Substitutions in a nanobody designed against a bacterial blue copper protein

The target is a bacterial blue (type 1) copper domain-containing protein.

Target sequence: MLNRFRAVFVFLVFCGGSLIAAEHEVGQKNKGFTVESLKIKVGDVVSFPNYDTFYHNVYSLSPTKIFDLGSYSQGKTQKVKFEKPGKITVQCAIHPEMKMTIDVQ

Starting nanobody, numbered sequentially along the chain: EVQLVESGGGLVQPGGSLRLSCAASGFTVSTKIMAWYRQAPGKGRELVAAITRGGVTGYADSVKGRFTISRDNAKNTLYLQMNSLRPEDTAVYYCAAVLILYFQDDDDNAYWGQGTLVTVSS

This is the structural model for those sequences.
């Protein structure tokens, strides 16, 4: 009797929700984010490379995802994974005018 | 050993004020994102206010203009000043310290206090 295969396939059914995560880039250049608005899917990653010669910060205090990546110099990159749907405003603590929006669907 | 101890909760009439405190030990509050969350009966835990390592503050829309988060680095203490309280602010309020700079999983990467109950009765 092949009862052991049924238990194994029950575990495989749980895997039907596996998502292919994409990586997106939002650069920091000329005291601005290179993307003003970005739509992504739950599970996606966004990288925030610093292309300027001075330091930048990347933070969010939006309830969907709070983070502060700290300050980092030219050529460095930090990443964030977004695991909940909702809108996030992303800002720089060093340059208050720098804002962009991520909409996680 | 990290500890977060909330105090200042209680029973208050609508329109009243309370100030919550969160005494931290085992780390310096300025080295972490510090936050206040709340959980009403039968609901999930929601972010109320947060303060970055550099002192930038943010608030949930439901509390903007009424609540103020602050910290006193010399006393290693986080505060939440709650003004113009409403019955819908009734909840257990939790202090939280974020352990990493960017989140992969929000629930697994913070220290939490035990909570302090705020009841706003009409």
């Amino acid at each position: 009797m092949l009862n052991r295969f049924r238990a194994v396939f029950v575990f495989l059914v749980f895997c039907g929700g596996s998502l292919i995560a994409a990586e997106h880039e939002v650069g920091q250049k000329n005291k601005g984010f290179t993307v003003e608005s970005l739509k992504i899917k739950v599970g996606d990653v966004v990288s925030f490379p610093n292309y300027d010669t001075f330091y930048h910060n990347v933070y969010s205090l939006s309830p969907t995802k709070i983070f502060d990546l700290g300050s980092y110099s030219q050529g460095k990159t930090q990443k964030v994974k977004f695991e909940k749907p909702g809108k996030i405003t992303v800002q720089c603590a060093i340059h208050p005018e720098m804002k962009m929006t991520i909409d996680v669907q | 050993e990290v500890q977060l101890v909330e105090s200042g909760g209680g029973l208050v009439q609508p329109g009243g004020s309370l100030r919550l405190s969160c005494a931290a030990s085992g780390f310096t509050v300025s080295t972490k994102i510090m936050a206040w969350y709340r959980q009403a009966p039968g609901k999930g835990r929601e972010l109320v206010a947060a303060i970055t390592r550099g002192g930038v503050t943010g608030y949930a829309d439901s509390v903007k203009g009424r609540f103020t988060i602050s910290r006193d680095n010399a006393k290693n203490t986080l505060y939440l000043q709650m003004n113009s309280l409403r019955p819908e602010d009734t909840a257990v309020y939790y202090c939280a310290a974020v352990l990493i700079l960017y989140f992969q999983d929000d629930d697994d990467n913070a220290y939490w206090g035990q909570g302090t109950l705020v009841t706003v009765s009409s």

All structures and binding effects are computed, and none is measured experimentally.

Round 1 changes nanobody alanine 50 to isoleucine in CDR2, which is predicted to impair binding. Neither the starting design nor this bulkier variant can be placed reliably on the target, so contacts offer no explanation. The starting design remains the baseline.

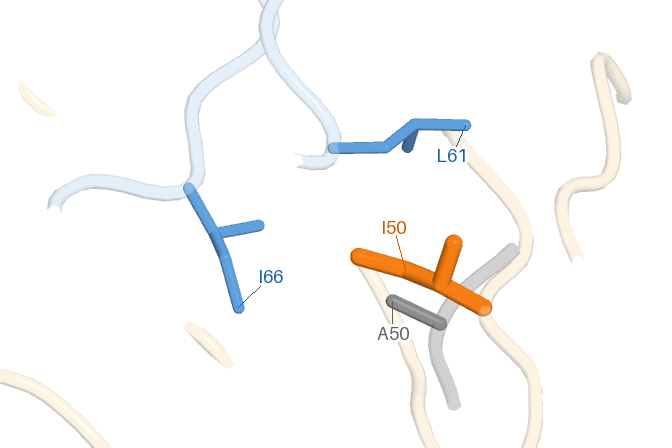
Alanine 50 to isoleucine, with the old side chain in gray, the new one in orange, and target Leu61 and Ile66 in blue. Here and below, any dashes link polar atoms that lie close in one sampled model; the text goes by what most predictions agree on, which may be fewer bonds.

Round 2 combines phenylalanine 103 to serine with glutamine 104 to proline, leaving predicted binding about the same. Removing an aromatic ring and constraining the CDR3 backbone leaves the pose uncertain, and neither substitution is kept.

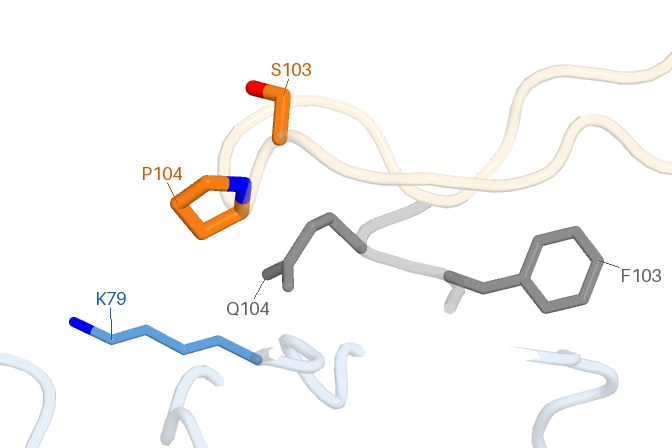
Phenylalanine 103 to serine and glutamine 104 to proline near target Lys79, with the old binder overlaid on the new pose.

In round 3, aspartate 105 to asparagine and aspartate 106 to asparagine make little difference to predicted binding. CDR3 sheds two negative charges without settling on the target, and the baseline stands.

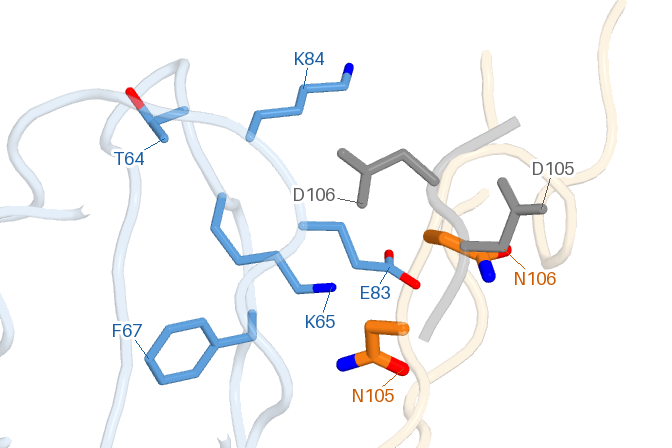
Aspartates 105 and 106 to asparagine, with target Lys65, Glu83 and Lys84.

Round 4 pairs valine 98 to lysine with aspartate 105 to asparagine, and predicted binding is essentially unchanged. This less acidic CDR3 also yields no dependable pose, and the pair is dropped.

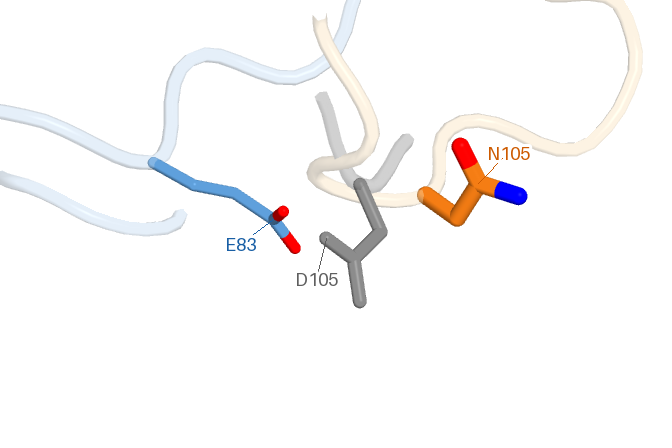
Aspartate 105 to asparagine, with target Glu83.

Round 5, valine 56 to glutamate, is predicted to be roughly neutral. With an added negative charge in CDR2, the nanobody's placement stays unresolved, and Val56 is retained.

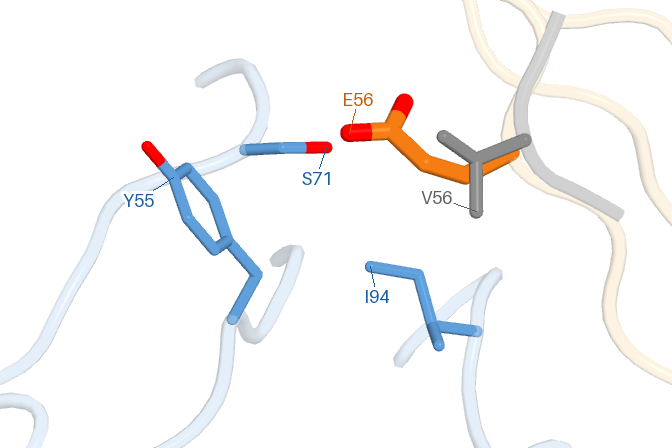
Valine 56 to glutamate near target Tyr55, Ser71 and Ile94, with the old binder overlaid on the new pose.

In round 6, alanine 35 to arginine is predicted to impair binding. A long, charged side chain may fit poorly at the end of CDR1, but there are no trustworthy contacts to support this inference. The baseline is unchanged.

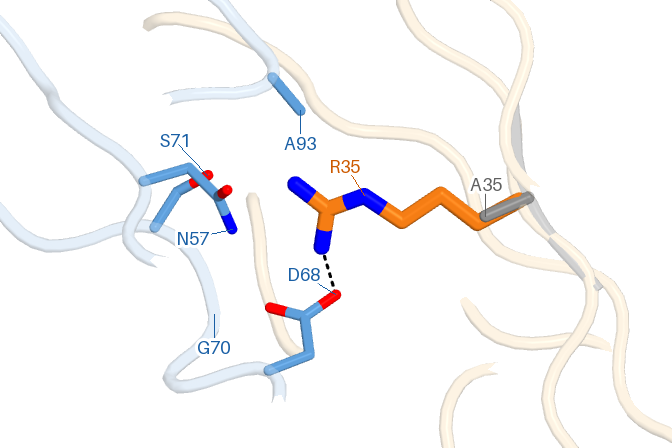
Alanine 35 to arginine near target Asn57, Asp68 and Ser71, with the old binder overlaid on the new pose.

Round 7 changes tyrosine 102 to alanine and alanine 110 to lysine, both in CDR3, and is predicted to improve binding greatly. The nanobody now adopts a well-defined pose, with Ala102 against target Phe67 and Leu69, and Lys110 grazing target Ile66. The small methyl group may let the loop approach a hydrophobic patch that tyrosine would crowd, although neither substitution is tested alone. Both enter the baseline.

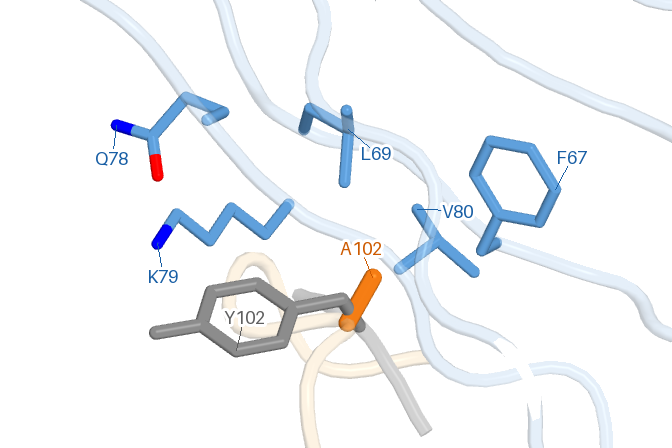
Tyrosine 102 to alanine, with target Phe67, Leu69 and Val80.

In round 8, threonine 52 to arginine and glycine 58 to phenylalanine, both in CDR2, are predicted to impair binding. Thr52 rests on target Tyr59 and Leu61, whereas Arg52 only brushes Tyr59 and Ala93. Phe58 loses the glycine's marginal contact with target Leu61. The pose shifts, and nanobody Tyr37 replaces Leu47 against target Pro63, suggesting that the added bulk does not fit the earlier arrangement. Neither is kept.

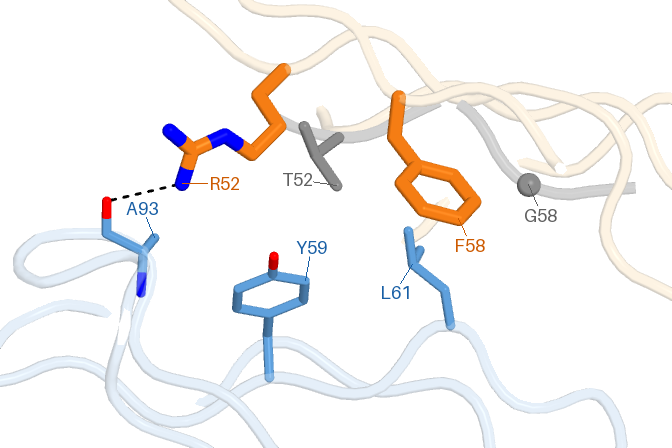
Threonine 52 to arginine and glycine 58 to phenylalanine, with target Tyr59, Leu61 and Ala93.

Round 9, arginine 53 to tyrosine in CDR2, leaves predicted binding about level. A salt bridge to target Asp68 gives way to hydrogen bonds with target Asn57 and Asp68 and packing against Asp68 and Ala93, while nanobody Ile100 loses its packing on Asp68. The gains and losses appear to balance, and Arg53 stays.

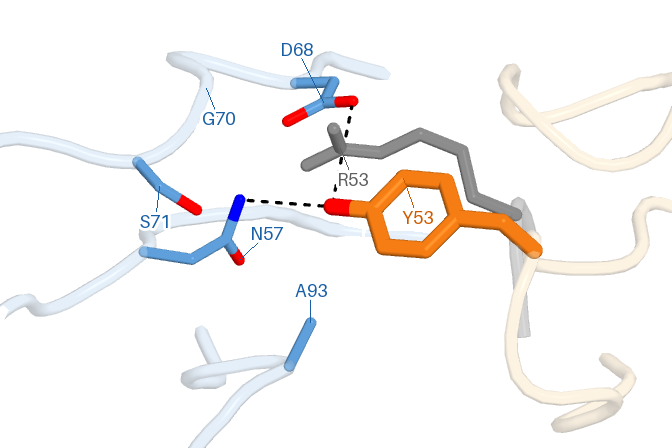
Arginine 53 to tyrosine, with target Asn57, Asp68 and Ala93.

Round 10 combines alanine 50 to methionine with valine 56 to tyrosine and is predicted to impair binding severely. Both original CDR2 residues lightly touch target Leu61, and Ala50 also reaches target Ile66. With both enlarged, no reliable pose remains, perhaps because there is little spare room beside Leu61. The pair is discarded.

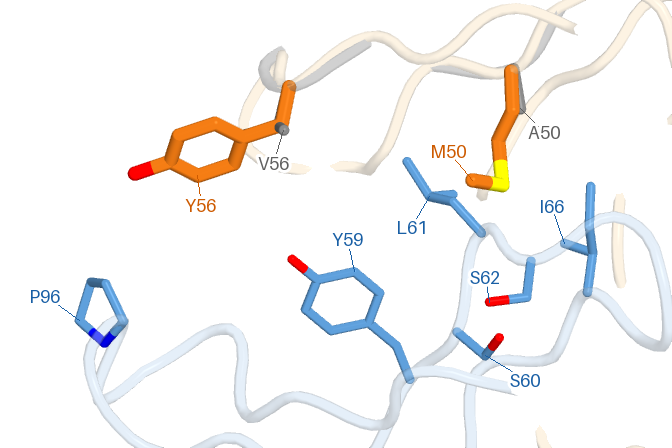
Alanine 50 to methionine and valine 56 to tyrosine near target Tyr59, Leu61 and Ile66, with the variant overlaid on the earlier pose.

In round 11, valine 98 to tyrosine and asparagine 109 to isoleucine, both in CDR3, are predicted to impair binding sharply. Val98 lies against target Ile66 and Phe67, but Tyr98 keeps only Ile66. Asn109 hydrogen-bonds to the backbone of target Ile66, which a nonpolar isoleucine side chain cannot do. Nanobody Ile33 also moves from target Tyr59 and Leu61 to Phe67. Either substitution could be responsible, and the baseline holds.

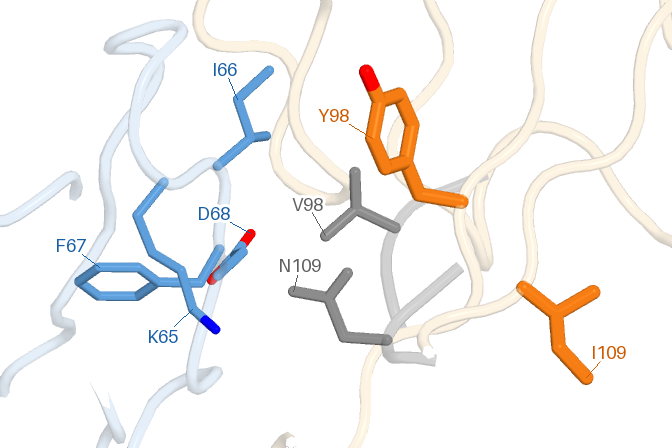
Valine 98 to tyrosine and asparagine 109 to isoleucine, with target Lys65, Ile66 and Phe67.

Round 12 changes isoleucine 33 to valine in CDR1 and threonine 52 to serine in CDR2, and is predicted to improve binding. Val33 keeps the isoleucine's contacts with target Leu61 and Asp68 but not Tyr59 or Ile66. Ser52, like threonine, sits against target Tyr59 and Leu61. The contacts do not explain the gain, though trimming a methyl group from each residue may ease a tight fit. Both are carried forward.

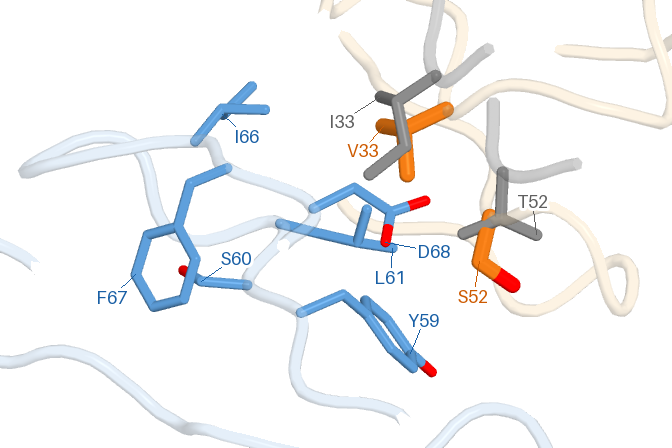
Isoleucine 33 to valine and threonine 52 to serine, with target Tyr59, Leu61, Ile66 and Asp68.

In round 13, aspartate 105 to tyrosine in CDR3 is predicted to improve binding. The aspartate only skims target Glu83, whereas the tyrosine lies against target Lys79 and Lys81. An aromatic ring plausibly suits the long aliphatic stems of these lysines, and removing an acid near Glu83 may also help. Nanobody Leu101 gains a backbone hydrogen bond with target Asp68, and nanobody Ile100 moves onto Asp68 from target Leu69 and Gly70. This variant becomes the baseline.

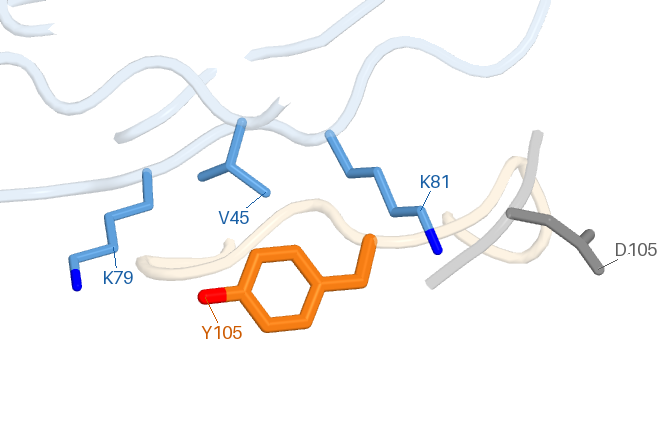
Aspartate 105 to tyrosine near target Val45, Lys79 and Lys81, with the old binder overlaid on the new pose.

Round 14, isoleucine 100 to proline with glutamine 104 to proline, is predicted to impair binding. In the current baseline, Gln104 covers target Phe67, Leu69 and Val80, hydrogen-bonds to the Asp68 backbone, and pairs its own backbone with target Lys79 and Lys81. Pro104 keeps none of these contacts, and Pro100 only grazes Asp68, against which isoleucine packs. Proline lacks a backbone NH, which may disrupt this strand-like pairing of CDR3. Neither substitution is retained.

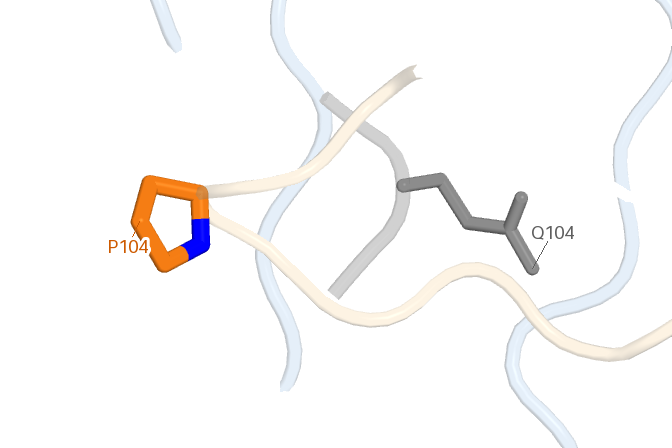
Glutamine 104 to proline, with the old binder overlaid on the new pose.

In round 15, glutamine 104 to glutamate is predicted to impair binding. Despite its similar shape, Glu104 makes no lasting target contact, and nanobody Ala102 and Tyr105 lose their interactions with target Lys79. The likely reason is that a carboxylate cannot donate a hydrogen bond to the target's Asp68 backbone and is costly to bury among hydrophobic residues. Gln104 stays.

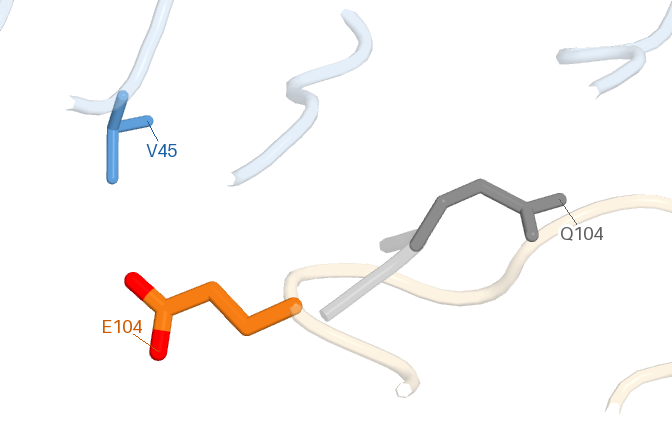
Glutamine 104 to glutamate near target Val45, with the old binder overlaid on the new pose.

Round 16 pairs valine 33 to asparagine in CDR1 with aspartate 107 to glutamate in CDR3, and is predicted to impair binding greatly. Val33 contacts target Leu61, Ile66 and Asp68, while Asp107 forms salt bridges with target Lys65 and Lys84, close to Glu83. The variant cannot be positioned with confidence. A polar amide on a largely hydrophobic patch, a longer acid misaligned with the lysines, or both could account for this. Neither is adopted.

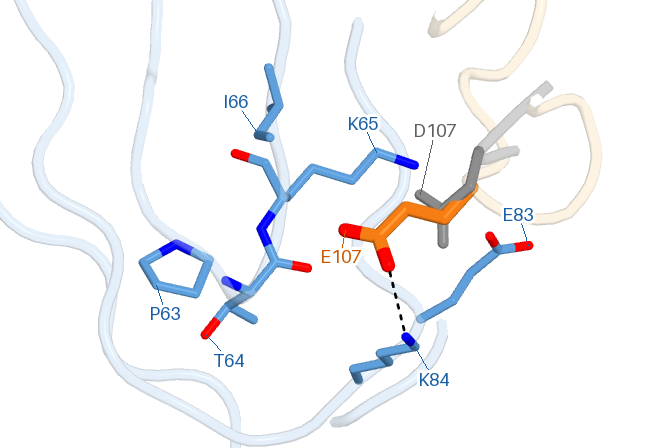
Aspartate 107 to glutamate, with target Lys65, Glu83 and Lys84.

The best design overall carries the substitutions of rounds 7, 12 and 13, has a confidently modelled interface, and is predicted to bind far better than the start: EVQLVESGGGLVQPGGSLRLSCAASGFTVSTKVMAWYRQAPGKGRELVAAISRGGVTGYADSVKGRFTISRDNAKNTLYLQMNSLRPEDTAVYYCAAVLILAFQYDDDNKYWGQGTLVTVSS

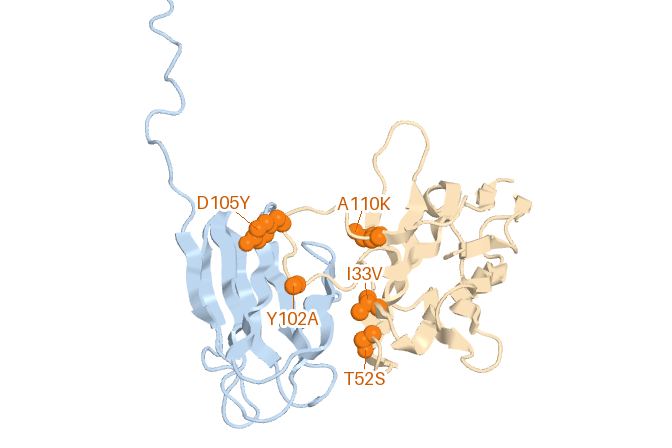
The whole final complex, with the target in pale blue, the nanobody in pale orange, and side chains that differ from the start as orange spheres.

The predictions favor a CDR3 that hydrogen-bonds to the target's backbone, with nanobody Leu101, Ala102 and Gln104 engaging target Asp68, Lys79 and Lys81, and nanobody Asn109 engaging Ile66. Single substitutions support a neutral amide at 104 and an aromatic ring over an acid at 105. Alanine at 102 and lysine at 110 are supported only as a pair.

Around target Tyr59, Leu61, Ile66 and Phe67, the models favor compact nanobody side chains: nonpolar at 33, 50 and 98, and serine at 52, with framework Leu47 covering target Pro63 and Ile66. Nanobody Asp107 complements target Lys65 and Lys84, and nanobody Arg53 complements target Asp68, although tyrosine serves about equally at 53. The predictions disfavor glutamate at 104 and, in the starting design, isoleucine at 50 or arginine at 35. On the less specific evidence of paired substitutions, they also disfavor added bulk at 50, 52, 56, 58 and 98, prolines at 100 and 104, a polar residue at 33, a longer acid at 107 and loss of the amide at 109.